Target: a transglycosylase from Bacillales, possibly a single domain of it: MINLVCNEGCGQEFILISYGTEIVKDDVERVGFSCPHCGKVYTAYYQNSVTKQLQEELAALQRKLRRGISAKQADSLDKRIRKTKRKLAAAMDDLRKEVEAG

Starting minibinder: SSEKLKKIEKELEEILSQIEDVDDEFREFARELVELIAKGDLTADDLVELMQSHTSVTRQMHKFFDLLIEKAKQN

The predicted pose of the binder on its target:
Amino acid sequence: MINLVCNEGCGQEFILISYGTEIVKDDVERVGFSCPHCGKVYTAYYQNSVTKQLQEELAALQRKLRRGISAKQADSLDKRIRKTKRKLAAAMDDLRKEVEAG
Amino acid sequence: SSEKLKKIEKELEEILSQIEDVDDEFREFARELVELIAKGDLTADDLVELMQSHTSVTRQMHKFFDLLIEKAKQN
């Protein structure tokens, strides 16, 4: 269990017992948790169809890497994994900026 | 105290063993989380900042927190 201080709300300690998603518009979800004492919401990240698809692609590449492939194949997969991680980070950042600007 | 930290580390290790697709970045997230807990007085913003620095592993983080919360409800 993880104890957190509600530093942006009531200042009380709480145990992390909620973590979930909330649709905020279209295909965009806010992922986060809240303080059970004062209701303050803490947003961890946003996600949408594009970021979810990149996460699925990344997971598939990582599963291939675990299958005991040759060193040459592992190098090629590592390159693609790094590229996919960069795409995902950019998509996540773009989404966060878009949601928080509106 | 030291006993609480050992219990937290064991609990996190058990949860990590249940997660598929654990890569080096997610292991780093977990290690950093343990370090933050060990410092004490972990704020909600500290956790948010850590999660935001590891956005490529959000799928693993979601499963991690689902399992963590499930265990907390059993206690």

All structures and outcomes here are model predictions, and none was tested by experiment.

## Design 1

S2P+D45S+V57S+T58L changed binder Asp45, which hydrogen-bonded to target Asn7 beside the like-charged Glu8, and binder Thr58, which met target Tyr45 and Gln55. Modelled in complex, the variant seemed no different as a binder and was not kept. Ser45 hydrogen-bonded to both Asn7 and Glu8, while Leu58 gave up a hydrogen bond and reached target Met92, so gains and losses may have cancelled.

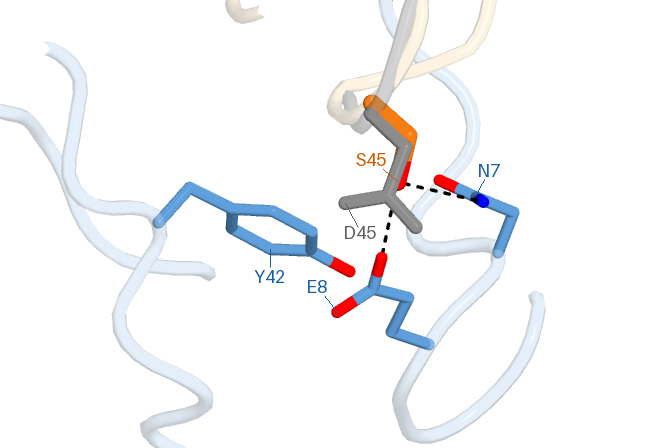
D45S near target Asn7, Glu8 and Tyr42, with the old side chain gray, the new one orange and target residues blue. These views use one predicted model apiece and draw its polar contacts as dashes; the description keeps to bonds found in a majority of the models.

## Design 2

In I37M+L42H+D45K+M61K, the altered binder residues included Asp45 and Leu42, which rested against target Leu4. The mutant was expected to bind less avidly than the current lead, still the starting design. Lys45 formed a salt bridge with target Glu8, but His42 left Leu4 for the target's Asn3 backbone. Losing that hydrophobic contact may have outweighed the charge pairing.

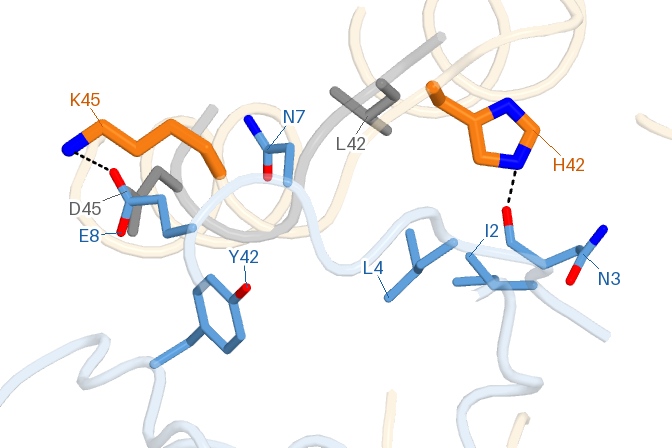
D45K and L42H near target Asn3, Leu4, Asn7 and Glu8.

## Design 3

A44Y+L47W+R59M+H62Y enlarged binder Ala44, nestled among target Phe14, Phe33 and Tyr42, and binder Leu47, against target Leu4 and Phe33. The mutations weakened predicted binding. Both new rings found extra neighbours, but Tyr44 lost Phe14 and the backbone bond to target Asn7, suggesting crowding. Met59 also gave up a salt bridge with target Glu56.

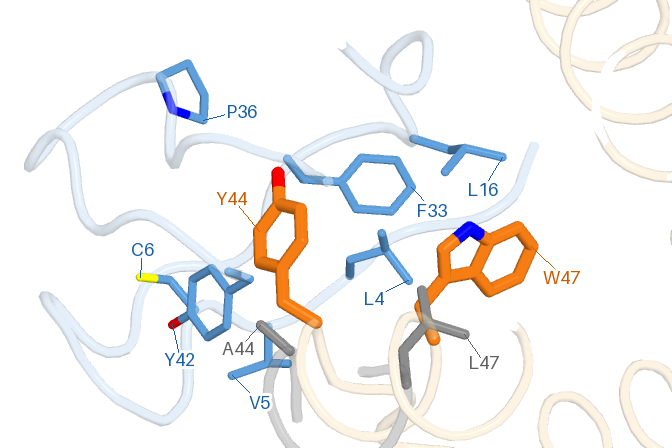
A44Y and L47W near target Leu4, Leu16, Phe33 and Tyr42.

## Design 4

R59T+I69V+A72V+K73P removed binder Arg59, the partner of target Glu56, and trimmed binder Ile69, which lay along target Ile17 to Tyr19. Computed affinity came out even with the current lead, which stayed. Val69 lost Tyr19 and Val72 gained target Ile15. The Glu56 salt bridge appeared dispensable, at least in this combination.

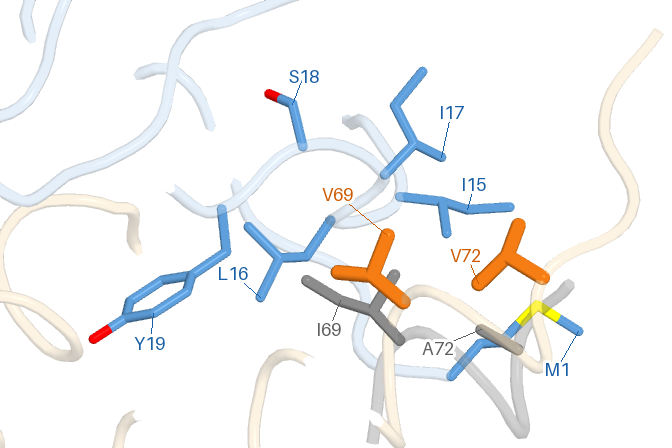
I69V and A72V near target Ile15, Ile17, Ser18 and Tyr19.

## Design 5

D21F+L33R+R59E+F65V replaced binder Asp21 and Arg59, salt-bridged to target Arg63 and Glu56, and binder Leu33 and Phe65, which covered target Ile2, Leu16 and Tyr19. For this binder, the set greatly hindered modelled binding. Both bridges vanished, Arg33 left Ile2, and Val65 fell short of Leu16. The combined loss of charge pairing and hydrophobic cover was the likely cause.

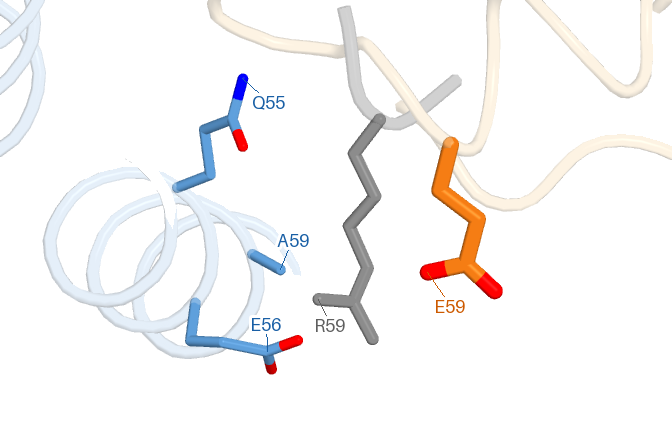
R59E near target Gln55, Glu56 and Ala59.

## Design 6

E11D+I37M+L47A+T58I shortened binder Glu11, bonded to the target's Met1 backbone, and binder Leu47, against target Leu4 and Phe33. By the model's reckoning, this was a weaker binder than the current lead. Asp11 and Ala47 only grazed those partners. Ile58 reached target Met92, but probably could not make up for the gap at position 47.

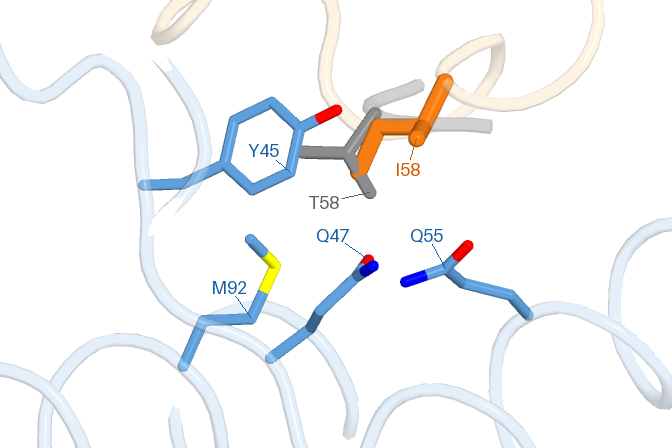
T58I near target Tyr45, Gln55 and Met92.

## Design 7

D21H+D45G+V57Q+D66E took away binder Asp21, paired with target Arg63, and the Asp45 side chain beside target Asn7 and Glu8. In the modelled complex, the variant seemed to bind about as well as the current lead and was set aside. His21 lay against target Gln62, Arg63 and Arg66. Gly45 kept its backbone bond to Asn7, which may matter more than the side chain.

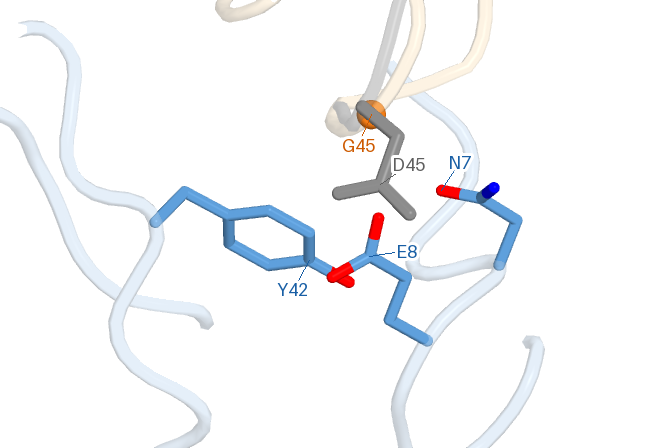
D45G near target Asn7, Glu8 and Tyr42.

## Design 8

A44Y+L47F+V48K+S56E altered binder Ala44, Leu47 and Val48, all touching target Phe33, and binder Ser56, by target Gln55 and Lys85. The mutant was predicted to bind far less avidly than the current lead. Tyr44 lost the backbone bonds to target Val5 and Asn7, Phe47 left target Leu4, and Lys48 had no steady partner. The bulkier helix had apparently been pushed out of its seat.

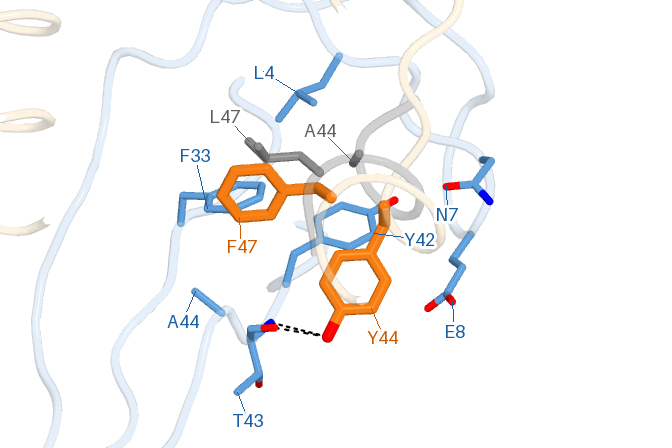
A44Y and L47F near target Leu4, Phe33, Tyr42 and Thr43.

## Design 9

L42Y+L47F+L68F+N75Q put rings in place of binder leucines that covered target Ile2, Leu4 and Phe33. The mutations weakened computed binding. Both phenylalanines broadened their contacts, but Tyr42 hydrogen-bonded to the target's Asn3 backbone and lost the backbone pairing with target Val5. That pairing may have been worth more than the added surface.

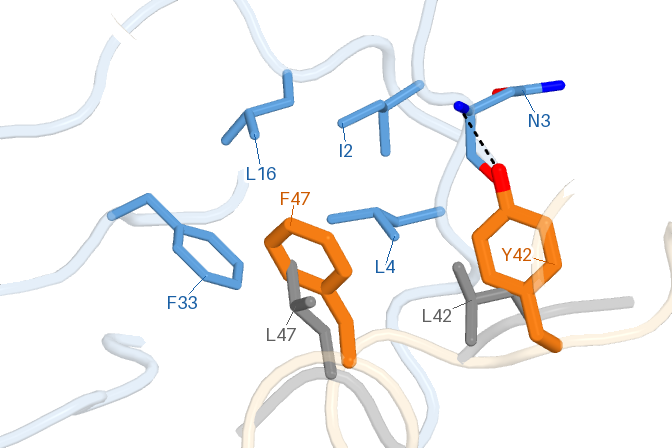
L42Y and L47F near target Ile2, Asn3, Leu4 and Phe33.

## Design 10

L42F+H62D+D66E+I69A changed binder Leu42, against target Leu4, binder His62, against target Tyr19, and binder Ile69, along target Ile17 to Tyr19. Predicted affinity came out ahead, and the variant became the current lead. Phe42 covered both target Ile2 and Leu4 while keeping the Val5 backbone pairing. Asp62 hydrogen-bonded to target Tyr19 and Tyr45, as suits a carboxylate near tyrosine hydroxyls, and Ala69 retained only Ile17. Better packing and the new bonds plausibly both contributed.

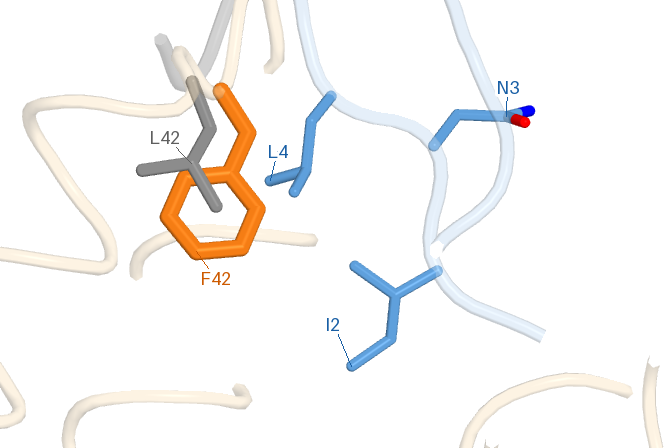
L42F near target Ile2, Asn3 and Leu4.

## Design 11

D23S+V48A+S56A+D62P replaced binder Asp23, Ser56 and Asp62, bonded respectively to target Gln62, Gln55 and the tyrosine pair, and binder Val48, against target Phe33 and Thr43. For this binder, the set severely hindered predicted binding. All those hydrogen bonds disappeared, while Ala48 kept Phe33. The polar losses, and perhaps a proline straining the helix, were likely responsible.

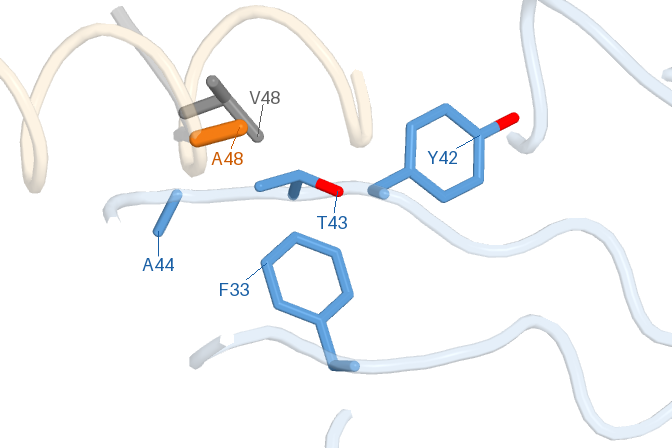
V48A near target Phe33, Tyr42, Thr43 and Ala44.

## Design 12

A44F+S56N+V57A+A69D enlarged binder Ala44, by target Phe14, Phe33 and Tyr42, and put a charge at binder Ala69, against target Ile17. The model rated it a much weaker binder than the current lead. Phe44 gained neighbours but lost Phe14 and the bond to target Asn7, again suggesting too little room. Asp69 remained against hydrophobic Ile17, and binder Asp62 lost its bond to target Tyr45.

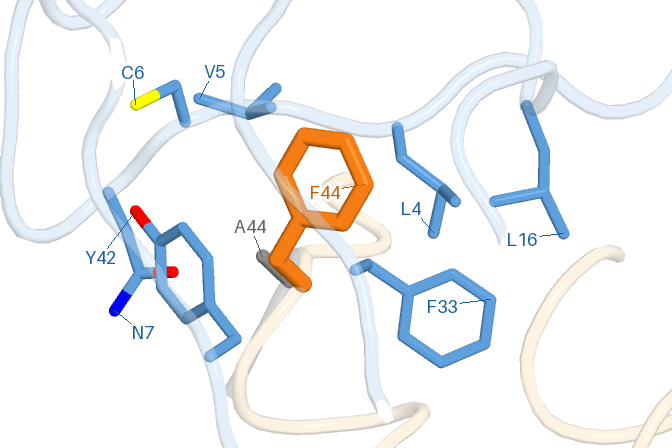
A44F near target Leu4, Cys6, Phe33 and Tyr42.

## Design 13

D21E+L33Y+I37T+S56N changed binder Leu33 and Ile37, both against target Ile2, and binder Ser56, whose backbone bonded to target Gln55. Modelled with the target, the variant was seemingly a weaker binder. Glu21 preserved the bridge to target Arg63, but Asn56 lost the Gln55 bond. Tyr33 and Thr37 still touched Ile2 while binder Leu68 no longer did, perhaps reflecting a looser, more polar cluster.

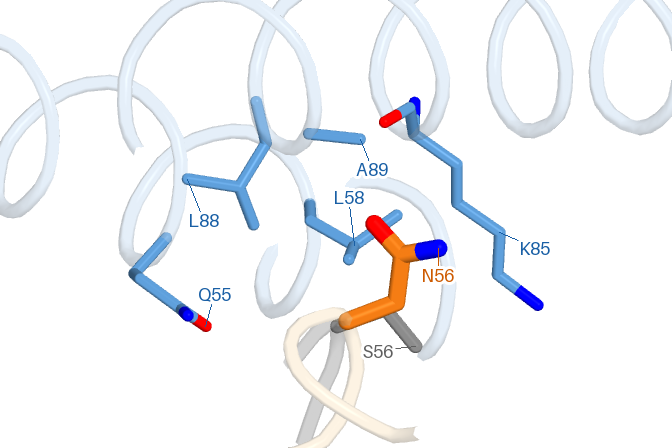
S56N near target Gln55, Leu58 and Lys85.

## Design 14

E11Y+V22E+F42Y+A69F altered binder Glu11, bonded to target Met1, binder Phe42, over target Ile2 and Leu4, and binder Ala69, by target Ile17. The mutant was expected to bind less avidly than the current lead. Phe69 spread across target Leu16 to Tyr19, but Tyr11 lost the Met1 bond. Tyr42 again bonded to target Asn3 at the expense of the Val5 pairing, suggesting that its hydroxyl pulled the loop out of position.

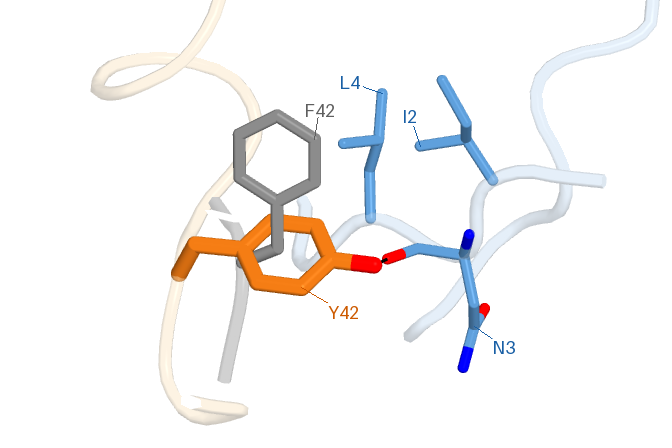
F42Y near target Ile2, Asn3 and Leu4.

## Design 15

D23E+I37V+D45E+L68F modified binder Asp23 and Asp45, bonded to target Gln62 and Asn7, and binder Ile37 and Leu68, against target Ile2. The mutations weakened modelled binding. Glu45 lost the side-chain bond to Asn7 yet stayed near the like-charged target Glu8, a plausibly poor trade. Phe68 gained contacts, while binder Arg59 lost its salt bridge.

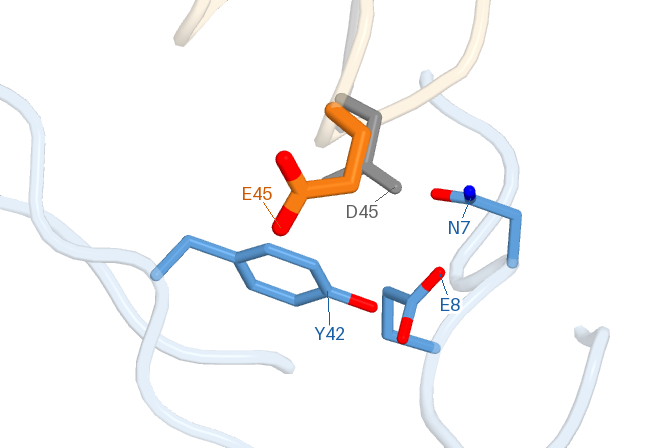
D45E near target Asn7, Glu8 and Tyr42.

## Design 16

I37R+A44I+S56A+R59F replaced binder Ile37, against target Ile2, the snugly seated binder Ala44, and binder Ser56 and Arg59, bonded to target Gln55 and Glu56. Computed affinity came out far behind the current lead. Arg37 gained a bond to target Met1, but the links to target Asn7, Gln55 and Glu56 from the other mutated positions disappeared. Branched Ile44 was probably too bulky for its site.

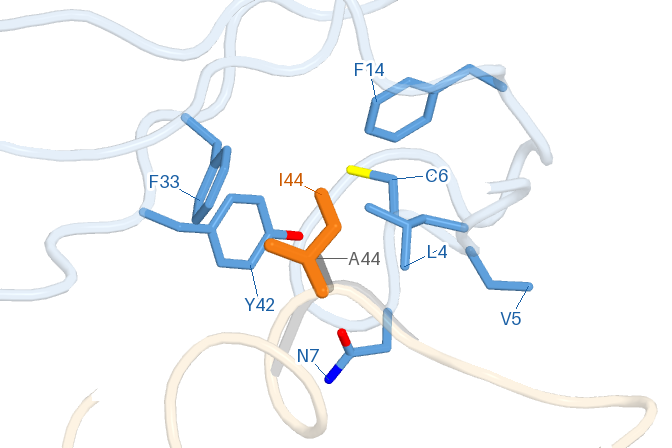
A44I near target Leu4, Phe14, Phe33 and Tyr42.

## Design 17

F42A+V57E+R59L+F65Y changed binder Phe42, covering target Ile2 and Leu4, binder Arg59, paired with target Glu56, and binder Phe65, against target Leu16 and Tyr19. For this binder, the set strongly hindered predicted binding. Tyr65 kept its partners and Leu59 lost the salt bridge. Ala42 retained only the backbone pairing with target Val5, which likely needed hydrophobic packing alongside it.

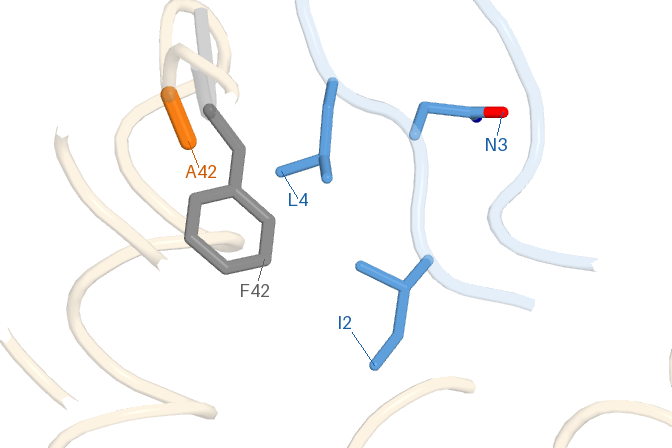
F42A near target Ile2, Asn3 and Leu4.

## Design 18

E11K+F42N+A44V+M51I altered binder Phe42 and Ala44 again, along with binder Glu11, bonded to target Met1, and binder Met51, against target Tyr19 and Ala44. By the model's reckoning, it bound far more weakly than the current lead. Asn42 left target Ile2 and Leu4, Val44 left target Phe33, Ile51 left Tyr19, and the Met1 bond broke. The backbone bonds to target Val5 survived, pointing to disrupted packing as the likely problem.

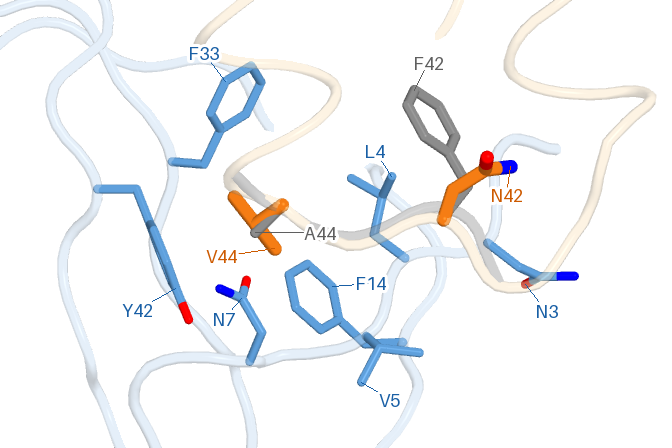
A44V and F42N near target Leu4, Val5, Phe14 and Phe33.

## Design 19

V48A+Q52N+F65M+K73R changed binder Val48, against target Phe33 and Thr43, binder Gln52, bonded to the target's Ala44 backbone, and binder Phe65 and Lys73, along target Leu16, Ile17 and Tyr19. Modelled in complex, the variant was seemingly a stronger binder and became the current lead. Asn52 hydrogen-bonded to target Arg96 and Arg73 to the Ile17 backbone, while Met65 kept the ring's partners and Ala48 made only light contact. The new bonds may explain the gain, though no mutation was isolated and binder Asp21 and Asp23 also changed partners.

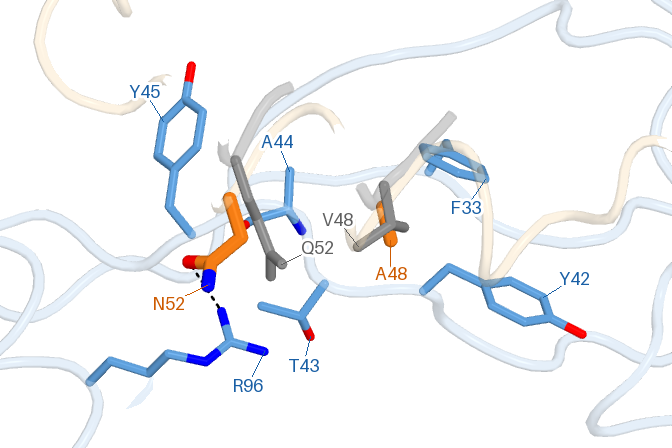
V48A and Q52N near target Phe33, Thr43, Ala44 and Arg96.

## Final design

Design 19 was the best overall, predicted with a confident interface to bind far better than the start. It carried L42F+H62D+D66E+I69A and V48A+Q52N+F65M+K73R.

Final sequence: SSEKLKKIEKELEEILSQIEDVDDEFREFARELVELIAKGDFTADDLAELMNSHTSVTRQMDKFMELLAEKARQN

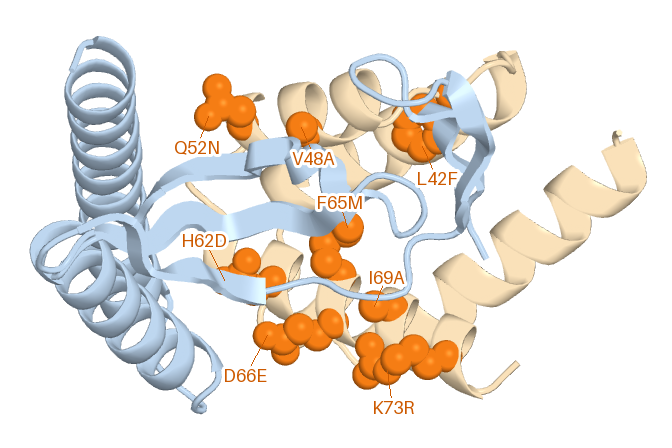
The final complex, with the target pale blue, the binder pale orange and side chains differing from the start as orange spheres.

## What the target wants

The predictions favored a binder whose backbone at positions 42 to 45 pairs with target Val5 and Asn7, supported by well-fitted hydrophobic side chains. Binder position 42 did best with phenylalanine over target Ile2 and Leu4; small or polar residues, including tyrosine, appeared only in weaker designs. So did every enlargement of binder Ala44 and every replacement of Leu47 or Ser56, although each came with other mutations.

Around that core, the models favored hydrophobic binder residues at 33, 37 and 68 around target Ile2, and methionines at 51 and 65 against target Tyr19. The best design added polar links from binder Asp62 to target Tyr19 and Tyr45, Asn52 to target Arg96, and Arg73 to the target's Ile17 backbone. Binder position 45 tolerated serine or glycine, and the salt bridge to target Glu56 appeared optional. The predictions argued against stripping hydrophobic cover from the target's first residues, or adding bulk at the cost of the backbone pairing.